Side-chain requirements of a minibinder directed at acyl carrier protein

The target was acyl carrier protein, a small acidic protein that carries growing acyl chains during fatty acid synthesis. The site addressed was largely helical, with a hydrophobic patch bordered by carboxylates.

Target sequence: MSDTEERVKKIIVEHLGVDADKVVQNASFIDDLGADSLDTVELVMAFEEEFGIEIPDDAAETIFTVNDAVKFIDKASS

Starting sequence of the 72-residue minibinder: SRRSRIIREIIGRARAIPGHVEDHIRDVERHVRLVRAGDPNRRVKEAKDAVHLDAFVIALHAARIEPLLKQL

Computed backbone of the complex, before any changes:
């Protein structure tokens, strides 16, 4: 598990209150992890803060799964 | 100036919200209509996903205003 993935998972567990073992790469925030739309906005903003990046609105609209977040963050951080 | 750019962004985000609310209302009505009609699960899910996306966009605009206000 990459450092990015580990930090993303920690944020998701903290914000959604889900078991860490449910936070797998293809898990959908809404469909699988029980997030609502406000939760997903809060996650996006938490990712920006943790990684010191900006997630443009149009990119944020495409981040649906754990892996979507990790891929964007890795690209934005490189 | 930096202050003017922040103010313009705040107002711009606030002004975008009503249009997205209208989209949200339309998409909720469509979702309900498809559910009542017993339409295929694929179409119902697509409509539900649109409802969620509208709500996300509205919330994102609103959520981004607060940190901008703190910068004034």
């Amino acid at each position: 598990m990459s450092d990015t993935e580990e930090r993303v998972k920690k944020i998701i567990v903290e914000h959604l209150g889900v078991d860490a073992d449910k936070v797998v790469q293809n898990a959908s925030f809404i469909d699988d992890l029980g997030a609502d739309s406000l939760d997903t906005v809060e996650l996006v903003m938490a990712f920006e803060e943790e990684f010191g990046i900006e997630i443009p609105d149009d990119a944020a609209e495409t981040i649906f799964t754990v892996n979507d977040a990790v891929k964007f963050i890795d690209k934005a951080s490189s | 100036s930096r202050r003017s750019r922040i103010i313009r962004e705040i107002i711009g985000r606030a002004r975008a919200i009503p249009g997205h609310v209208e989209d949200h209302i339309r998409d909720v009505e469509r979702h309900v209509r498809l559910v009542r009609a017993g339409d295929p699960n694929r179409r119902v899910k697509e409509a539900k996903d649109a409802v969620h996306l509208d709500a996300f966009v509205i919330a994102l605009h609103a959520a981004r205003i607060e940190p901008l206000l703190k910068q004034l």

The binder's second helix lay across target Ser37, Thr40, Val41, Met45 and Ala60, with target Glu48, Asp57 and Glu61 alongside, while its first helix also reached Asp57. All structures and outcomes described here came from computational prediction, and none was measured. Each trial was compared with the current lead, initially the starting design, and its changes were carried forward only where stated.

1. Leu53Phe and Phe56Ile were introduced together in the second helix. Binder Leu53 had rested against target Glu61, and binder Phe56 against target Thr40, Val41, Ala60 and Glu61. The variant was annotated as lowering predicted affinity. It could not be placed reliably on the target. Loss of the broad aromatic ring was a plausible cause, although the two changes could not be separated.

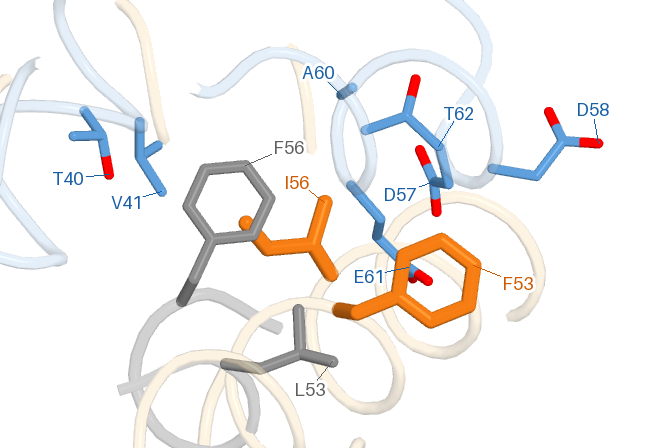
Leu53Phe and Phe56Ile overlaid on the earlier pose near target Thr40, Val41, Ala60 and Glu61, with old side chains gray, new ones orange and target residues blue. Each close-up shows one of several predicted models, with close polar atoms joined by dashes; the description keeps to bonds found in a majority of the models.

2. His52Asp replaced a second-helix histidine that had been linked to target Ser37 by a backbone hydrogen bond. Weaker binding to the target was computed for this change. No dependable pose emerged, but an added carboxylate may have been unwelcome beside so acidic a protein, or the ring itself may have been needed.

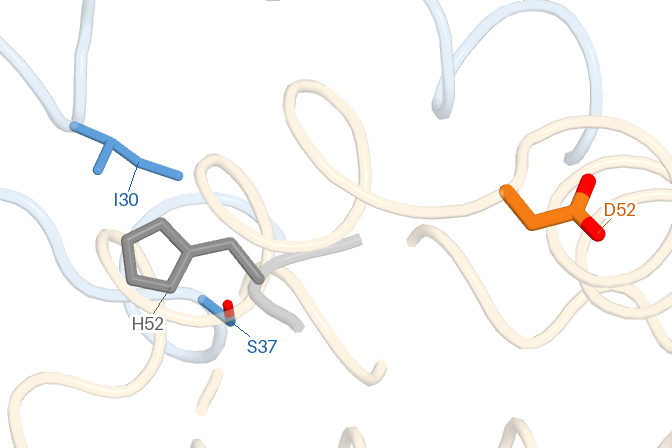
His52Asp overlaid on the earlier pose, beside target Ile30 and Ser37.

3. His52Ser put a small, neutral side chain at the same position next to target Ser37. With it in place, predicted binding fell, and the binder's placement was again uncertain. Since serine and aspartate both fared poorly, loss of the imidazole ring seemed a better explanation than charge alone.

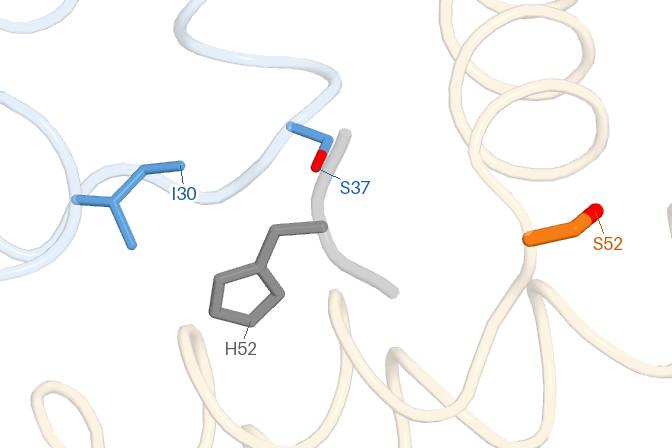
His52Ser overlaid on the earlier pose, with target Ile30 and Ser37.

4. Arg13His, in the first helix, was paired with Ala55Thr, in the second. The arginine had formed a salt bridge with target Asp57, whereas the alanine had only grazed target Ser37. The variant behaved in the prediction as a compromised binder, with no well-defined pose. Histidine, shorter and mostly uncharged, probably could not sustain the bridge, though a contribution from the threonine was not excluded.

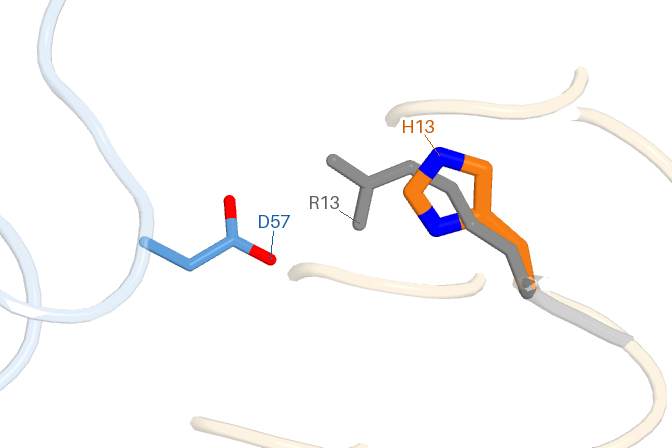
Arg13His superimposed on the earlier pose, opposite target Asp57.

5. Phe56Gln substituted a polar amide for the ring that had covered target Thr40, Val41, Ala60 and Glu61. What it produced was weaker predicted binding. The new contacts could not be assigned, but this isolated change suggested that the patch required a large nonpolar face, which glutamine could not supply.

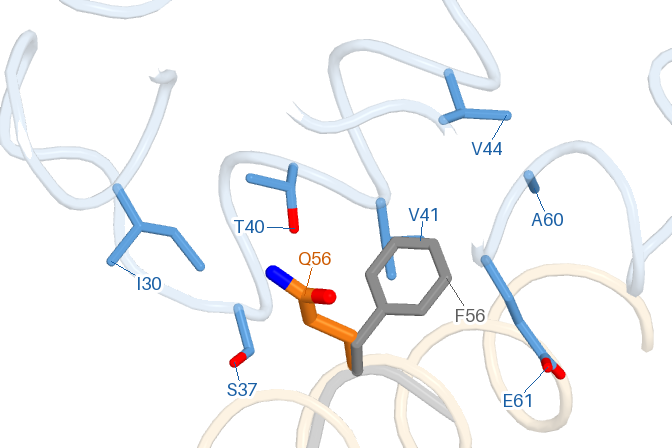
Phe56Gln superimposed on the earlier pose, among target Thr40, Val41, Val44, Ala60 and Glu61.

6. Ala55Gln and Ala59Ile enlarged two alanines a turn apart on the second helix, which had lightly touched target Ser37 and Val41, respectively. The prediction classed the variant as affinity-lowering and gave no trustworthy arrangement of the complex. Neither the responsible change nor the mechanism could be identified.

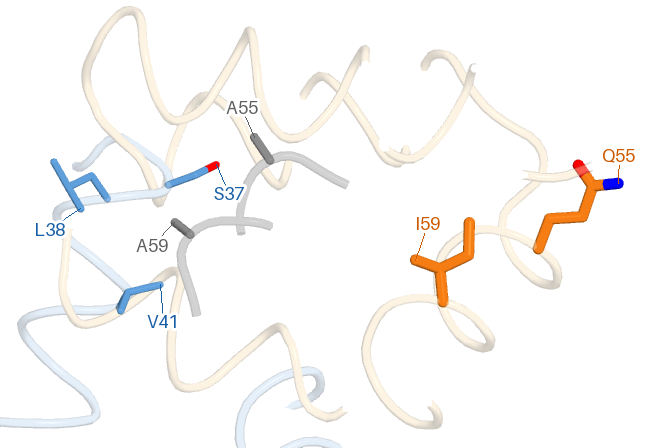
Ala55Gln and Ala59Ile overlaid on the earlier pose, near target Ser37, Leu38 and Val41.

7. Arg13Tyr placed an aromatic residue where the binder's arginine had paired with target Asp57. The computed result was weaker binding, without a settled pose. Tyrosine can donate a hydrogen bond but carries no positive charge, so loss of the salt bridge was the likely cost.

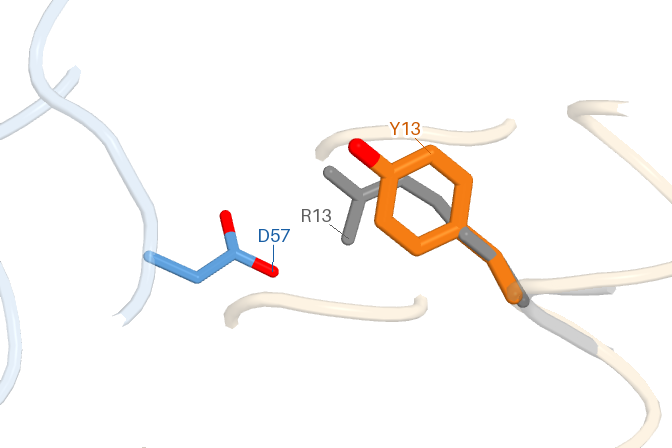
Arg13Tyr overlaid on the earlier pose, beside target Asp57.

8. Ala59Val, made alone, added bulk to the binder alanine that had just reached target Val41. With valine in place, modelled binding declined. There were no reliable contacts to explain why. In this version of the binder, at least, a larger nonpolar residue did not help merely by lying near a hydrophobic surface.

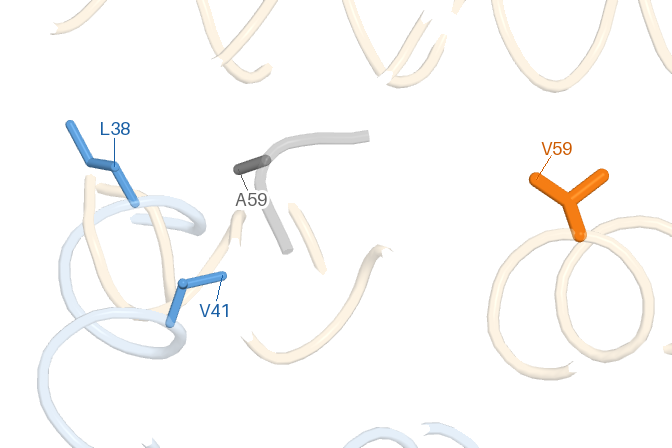
Ala59Val superimposed on the earlier pose, near target Leu38 and Val41.

9. Phe56Ser left only a small hydroxyl-bearing side chain where the binder's ring had met target Thr40, Val41, Ala60 and Glu61. The variant behaved as a poorer binder in the model, and its position on the target was unresolved. As with glutamine, the probable cause was the loss of buried nonpolar surface.

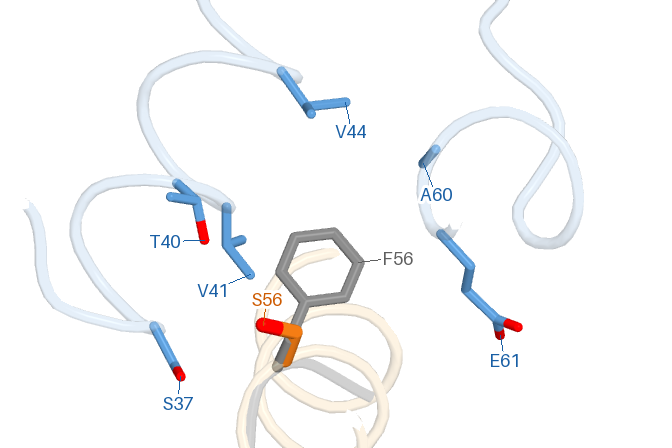
Phe56Ser overlaid on the earlier pose, among target Thr40, Val41, Ala60 and Glu61.

10. Leu53Asp was combined with Ala55Thr, altering binder residues that had leaned on target Glu61 and skimmed target Ser37, respectively. What the pair produced was essentially unaltered predicted binding. Binder Asp53 made only marginal contact with target Phe64, while binder Thr55 settled against target Ser37. Either both changes were tolerated or a loss offset a gain. The starting design remained the current lead.

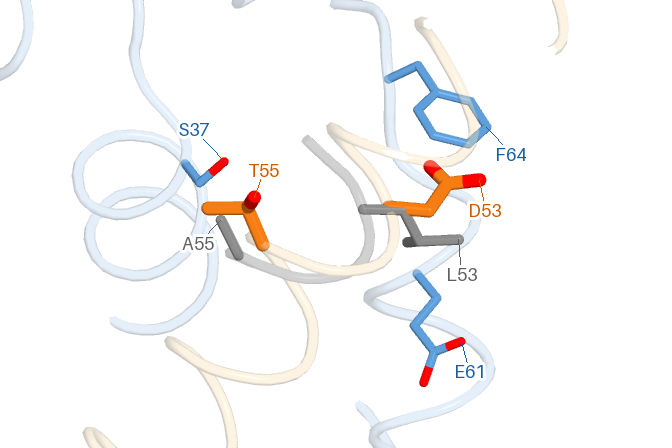
Leu53Asp and Ala55Thr with target Ser37, Glu61 and Phe64.

11. Val57Arg replaced a second-helix valine that had lain against target Glu61. The variant was annotated as strongly enhancing predicted affinity. The arginine preserved that packing and added a salt bridge to Glu61, probably suiting the glutamate because it offered both an aliphatic stem and an opposite charge. Elsewhere, binder His52 gained a hydrogen bond to target Ser37, and binder Ala59 closed onto target Val41. This variant became the current lead.

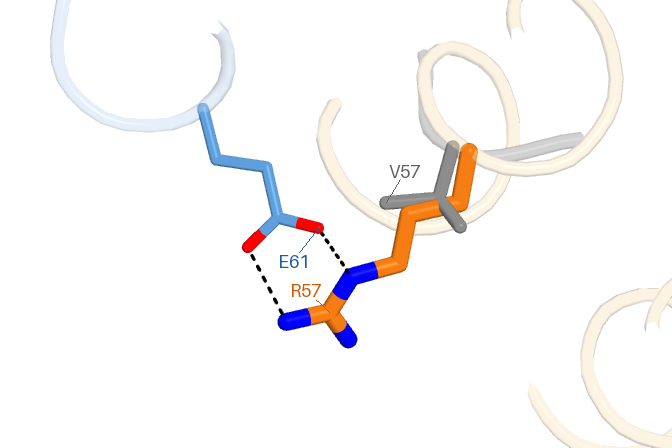
Val57Arg beside target Glu61.

12. Ala59Phe introduced a ring at the binder alanine that now rested on target Val41. Binding was computed to be about the same as for the current lead. The phenylalanine spread across target Ser37, Leu38 and Val41, so there was evidently room for it, but the wider contact brought no clear benefit and the change was not adopted in this trial.

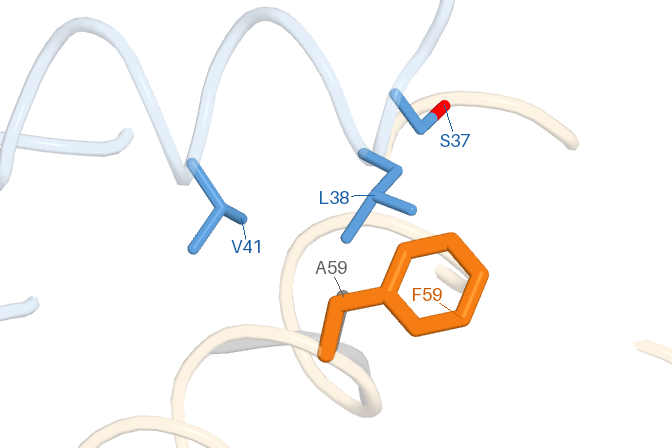
Ala59Phe with target Ser37, Leu38 and Val41.

13. Ala63Trp greatly enlarged a second-helix residue that had sat against target Met45. With tryptophan in place, predicted binding fell. The indole reached target Leu38, Val41, Glu42 and Met45, but binder Ala59 lost its packing against Val41. The bulky ring may have propped the helix away from a surface that alanine allowed it to approach.

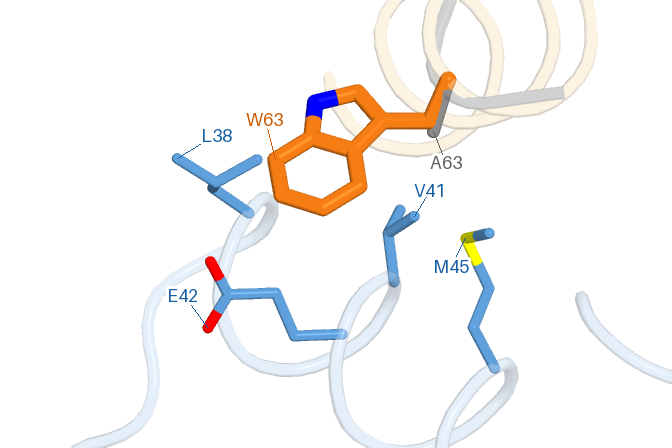
Ala63Trp among target Leu38, Val41, Glu42 and Met45.

14. Phe56Tyr added a hydroxyl to the binder ring that, in the current lead, contacted target Thr40, Val41, Val44, Ala60 and Glu61. The variant behaved as a severely compromised binder in the prediction. Tyrosine formed a hydrogen bond to the backbone of target Ala60 but no longer packed against Val44, and binder Ala59 lost its hold on target Val41. Accommodating the hydroxyl probably disturbed a close nonpolar fit, at a cost that the hydrogen bond did not repay.

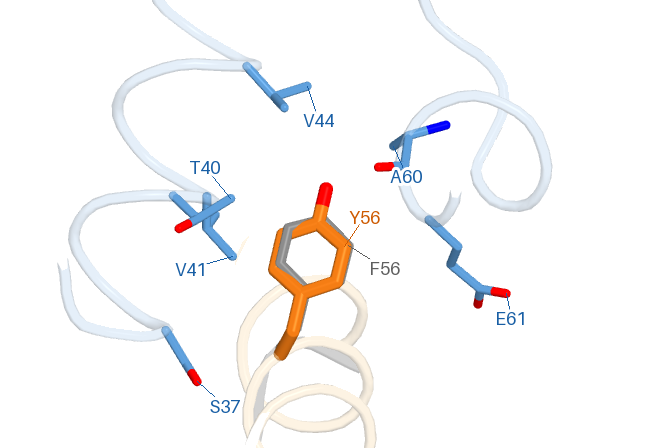
Phe56Tyr among target Thr40, Val41, Val44, Ala60 and Glu61.

15. Pro67Arg altered a residue late in the second helix that had only brushed target Met45. What it produced was tighter predicted binding. The arginine lay along Met45 and formed a salt bridge with target Glu48, and binder Arg64 also came to rest on Met45. Nonpolar contact combined with charge pairing again seemed responsible, although removing a proline may also have steadied the helix. The change joined Val57Arg in the current lead.

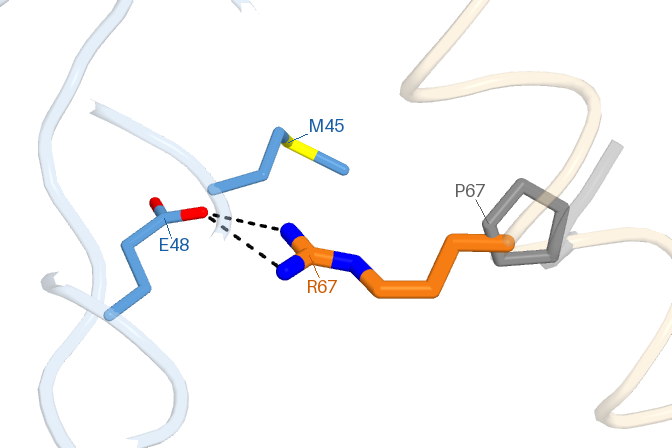
Pro67Arg beside target Met45 and Glu48.

16. Arg13Val and Leu60Ile were made together. Binder Arg13 had bridged to target Asp57, and Leu60, on the binder's second helix, had packed against target Val41 and Asp57. The variant was annotated as sharply lowering predicted affinity, and no credible pose was obtained. Valine could not form the salt bridge, and isoleucine may have fitted less well than leucine, but their shares of the loss were unknown.

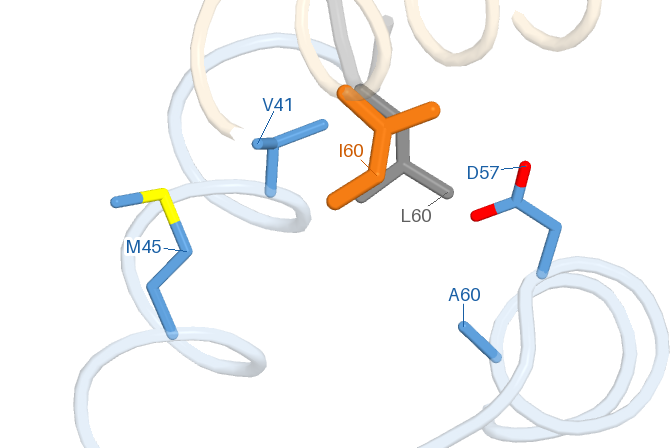
Leu60Ile with target Val41, Met45, Asp57 and Ala60.

17. Arg8Glu was combined with Ala59Phe. Arg8, on the binder's first helix, had made no persistent contact with the target, while binder Ala59 had rested on target Val41. Tighter binding was computed for the pair. The glutamate likewise had no stable target partner, and the phenylalanine again covered target Ser37, Leu38 and Val41. Because Ala59Phe alone had been neutral in an earlier lead, the gain could have reflected an indirect effect of Arg8Glu, the presence of binder Arg67, or a combination. Both changes entered the current lead.

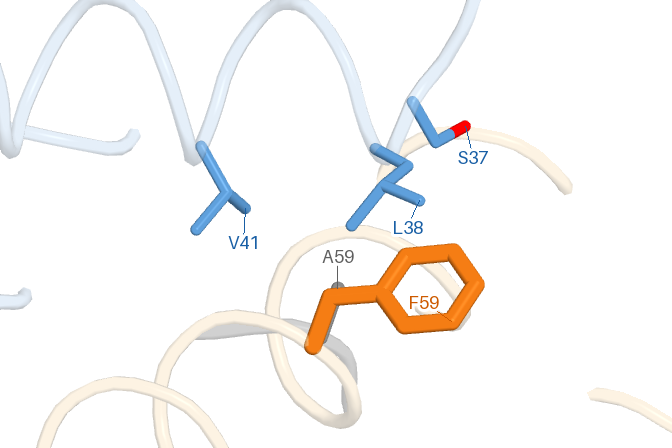
Ala59Phe beside target Ser37, Leu38 and Val41.

18. Arg13Lys conserved the positive charge of the binder residue paired with target Asp57. With lysine in place, predicted binding fell. The salt bridge persisted, but binder Arg64 lost its packing against target Met45, and binder Asp49 came close to the like-charged target Asp31. Arginine's reach and broad guanidinium group may therefore have helped to position the binder in a way that charge alone could not.

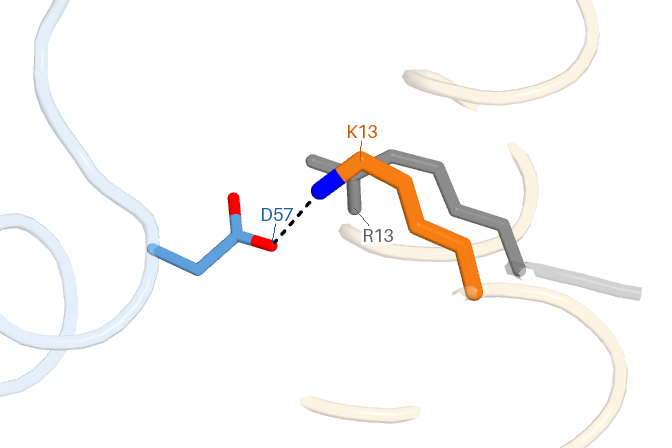
Arg13Lys opposite target Asp57.

19. Phe59Ile exchanged the binder ring lying over target Ser37, Leu38 and Val41 for a branched aliphatic side chain. In the prediction, the variant behaved as a binder roughly equivalent to the current lead. Isoleucine touched the same residues, while binder Phe56 gained contact with target Val44 and binder Arg64 lost its packing against target Met45. An aromatic ring thus appeared dispensable at position 59 in this background. The change was not retained.

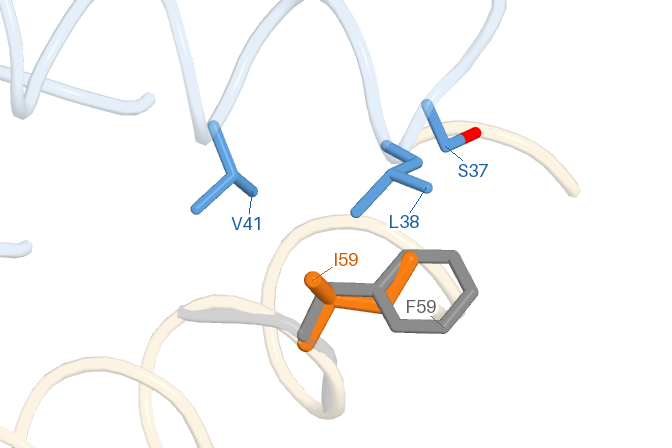
Phe59Ile with target Ser37, Leu38 and Val41.

The best design overall was that of trial 17, which carried Arg8Glu, Val57Arg, Ala59Phe and Pro67Arg. Its predicted binding ranked far above that of the starting design, and its interface was modelled with confidence.

Final sequence: SRRSRIIEEIIGRARAIPGHVEDHIRDVERHVRLVRAGDPNRRVKEAKDAVHLDAFRIFLHAARIERLLKQL

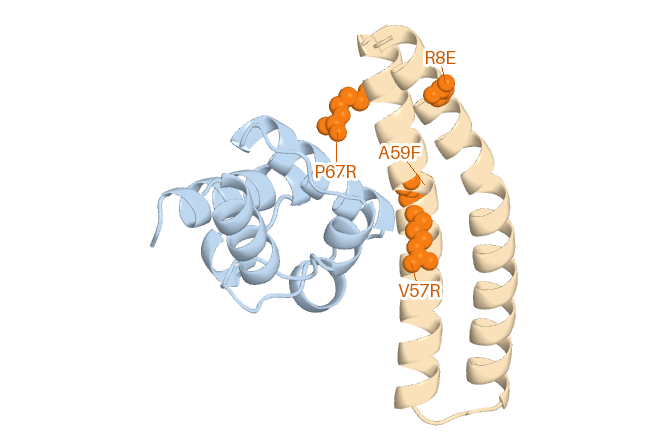
The whole final complex, with the target pale blue, the binder pale orange and the side chains that differ from the start shown as orange spheres.

Taken together, the predictions favored a helix with a closely fitting nonpolar face flanked by positive charges. At its centre, binder position 56 was best served by phenylalanine, over target Thr40, Val41, Ala60 and Glu61. Histidine was preferred at binder position 52, where it finally packed against target Ile30, Ser37 and Thr40 and hydrogen-bonded to Ser37, and alanine was preferred to tryptophan at position 63, against target Met45. Binder Leu53 and Leu60 added packing, though neither was varied alone. Binder position 59 appeared to depend on context, since valine was unfavorable in the starting design whereas phenylalanine and isoleucine were comparable in the final one.

Around this face, the predictions favored arginines directed at the target's carboxylates: binder Arg13 at Asp57, binder Arg67 at Glu48 and, with the largest gain, binder Arg57 at Glu61. Binder Arg64 bridged target Glu48 and Asp57, and binder Lys45 paired with target Asp31, although neither was tested. The changes to avoid, on this computed evidence, were polar groups at binder position 56, even the hydroxyl of tyrosine, along with great bulk at 63, small polar or acidic residues at 52, and replacement of Arg13, even by lysine.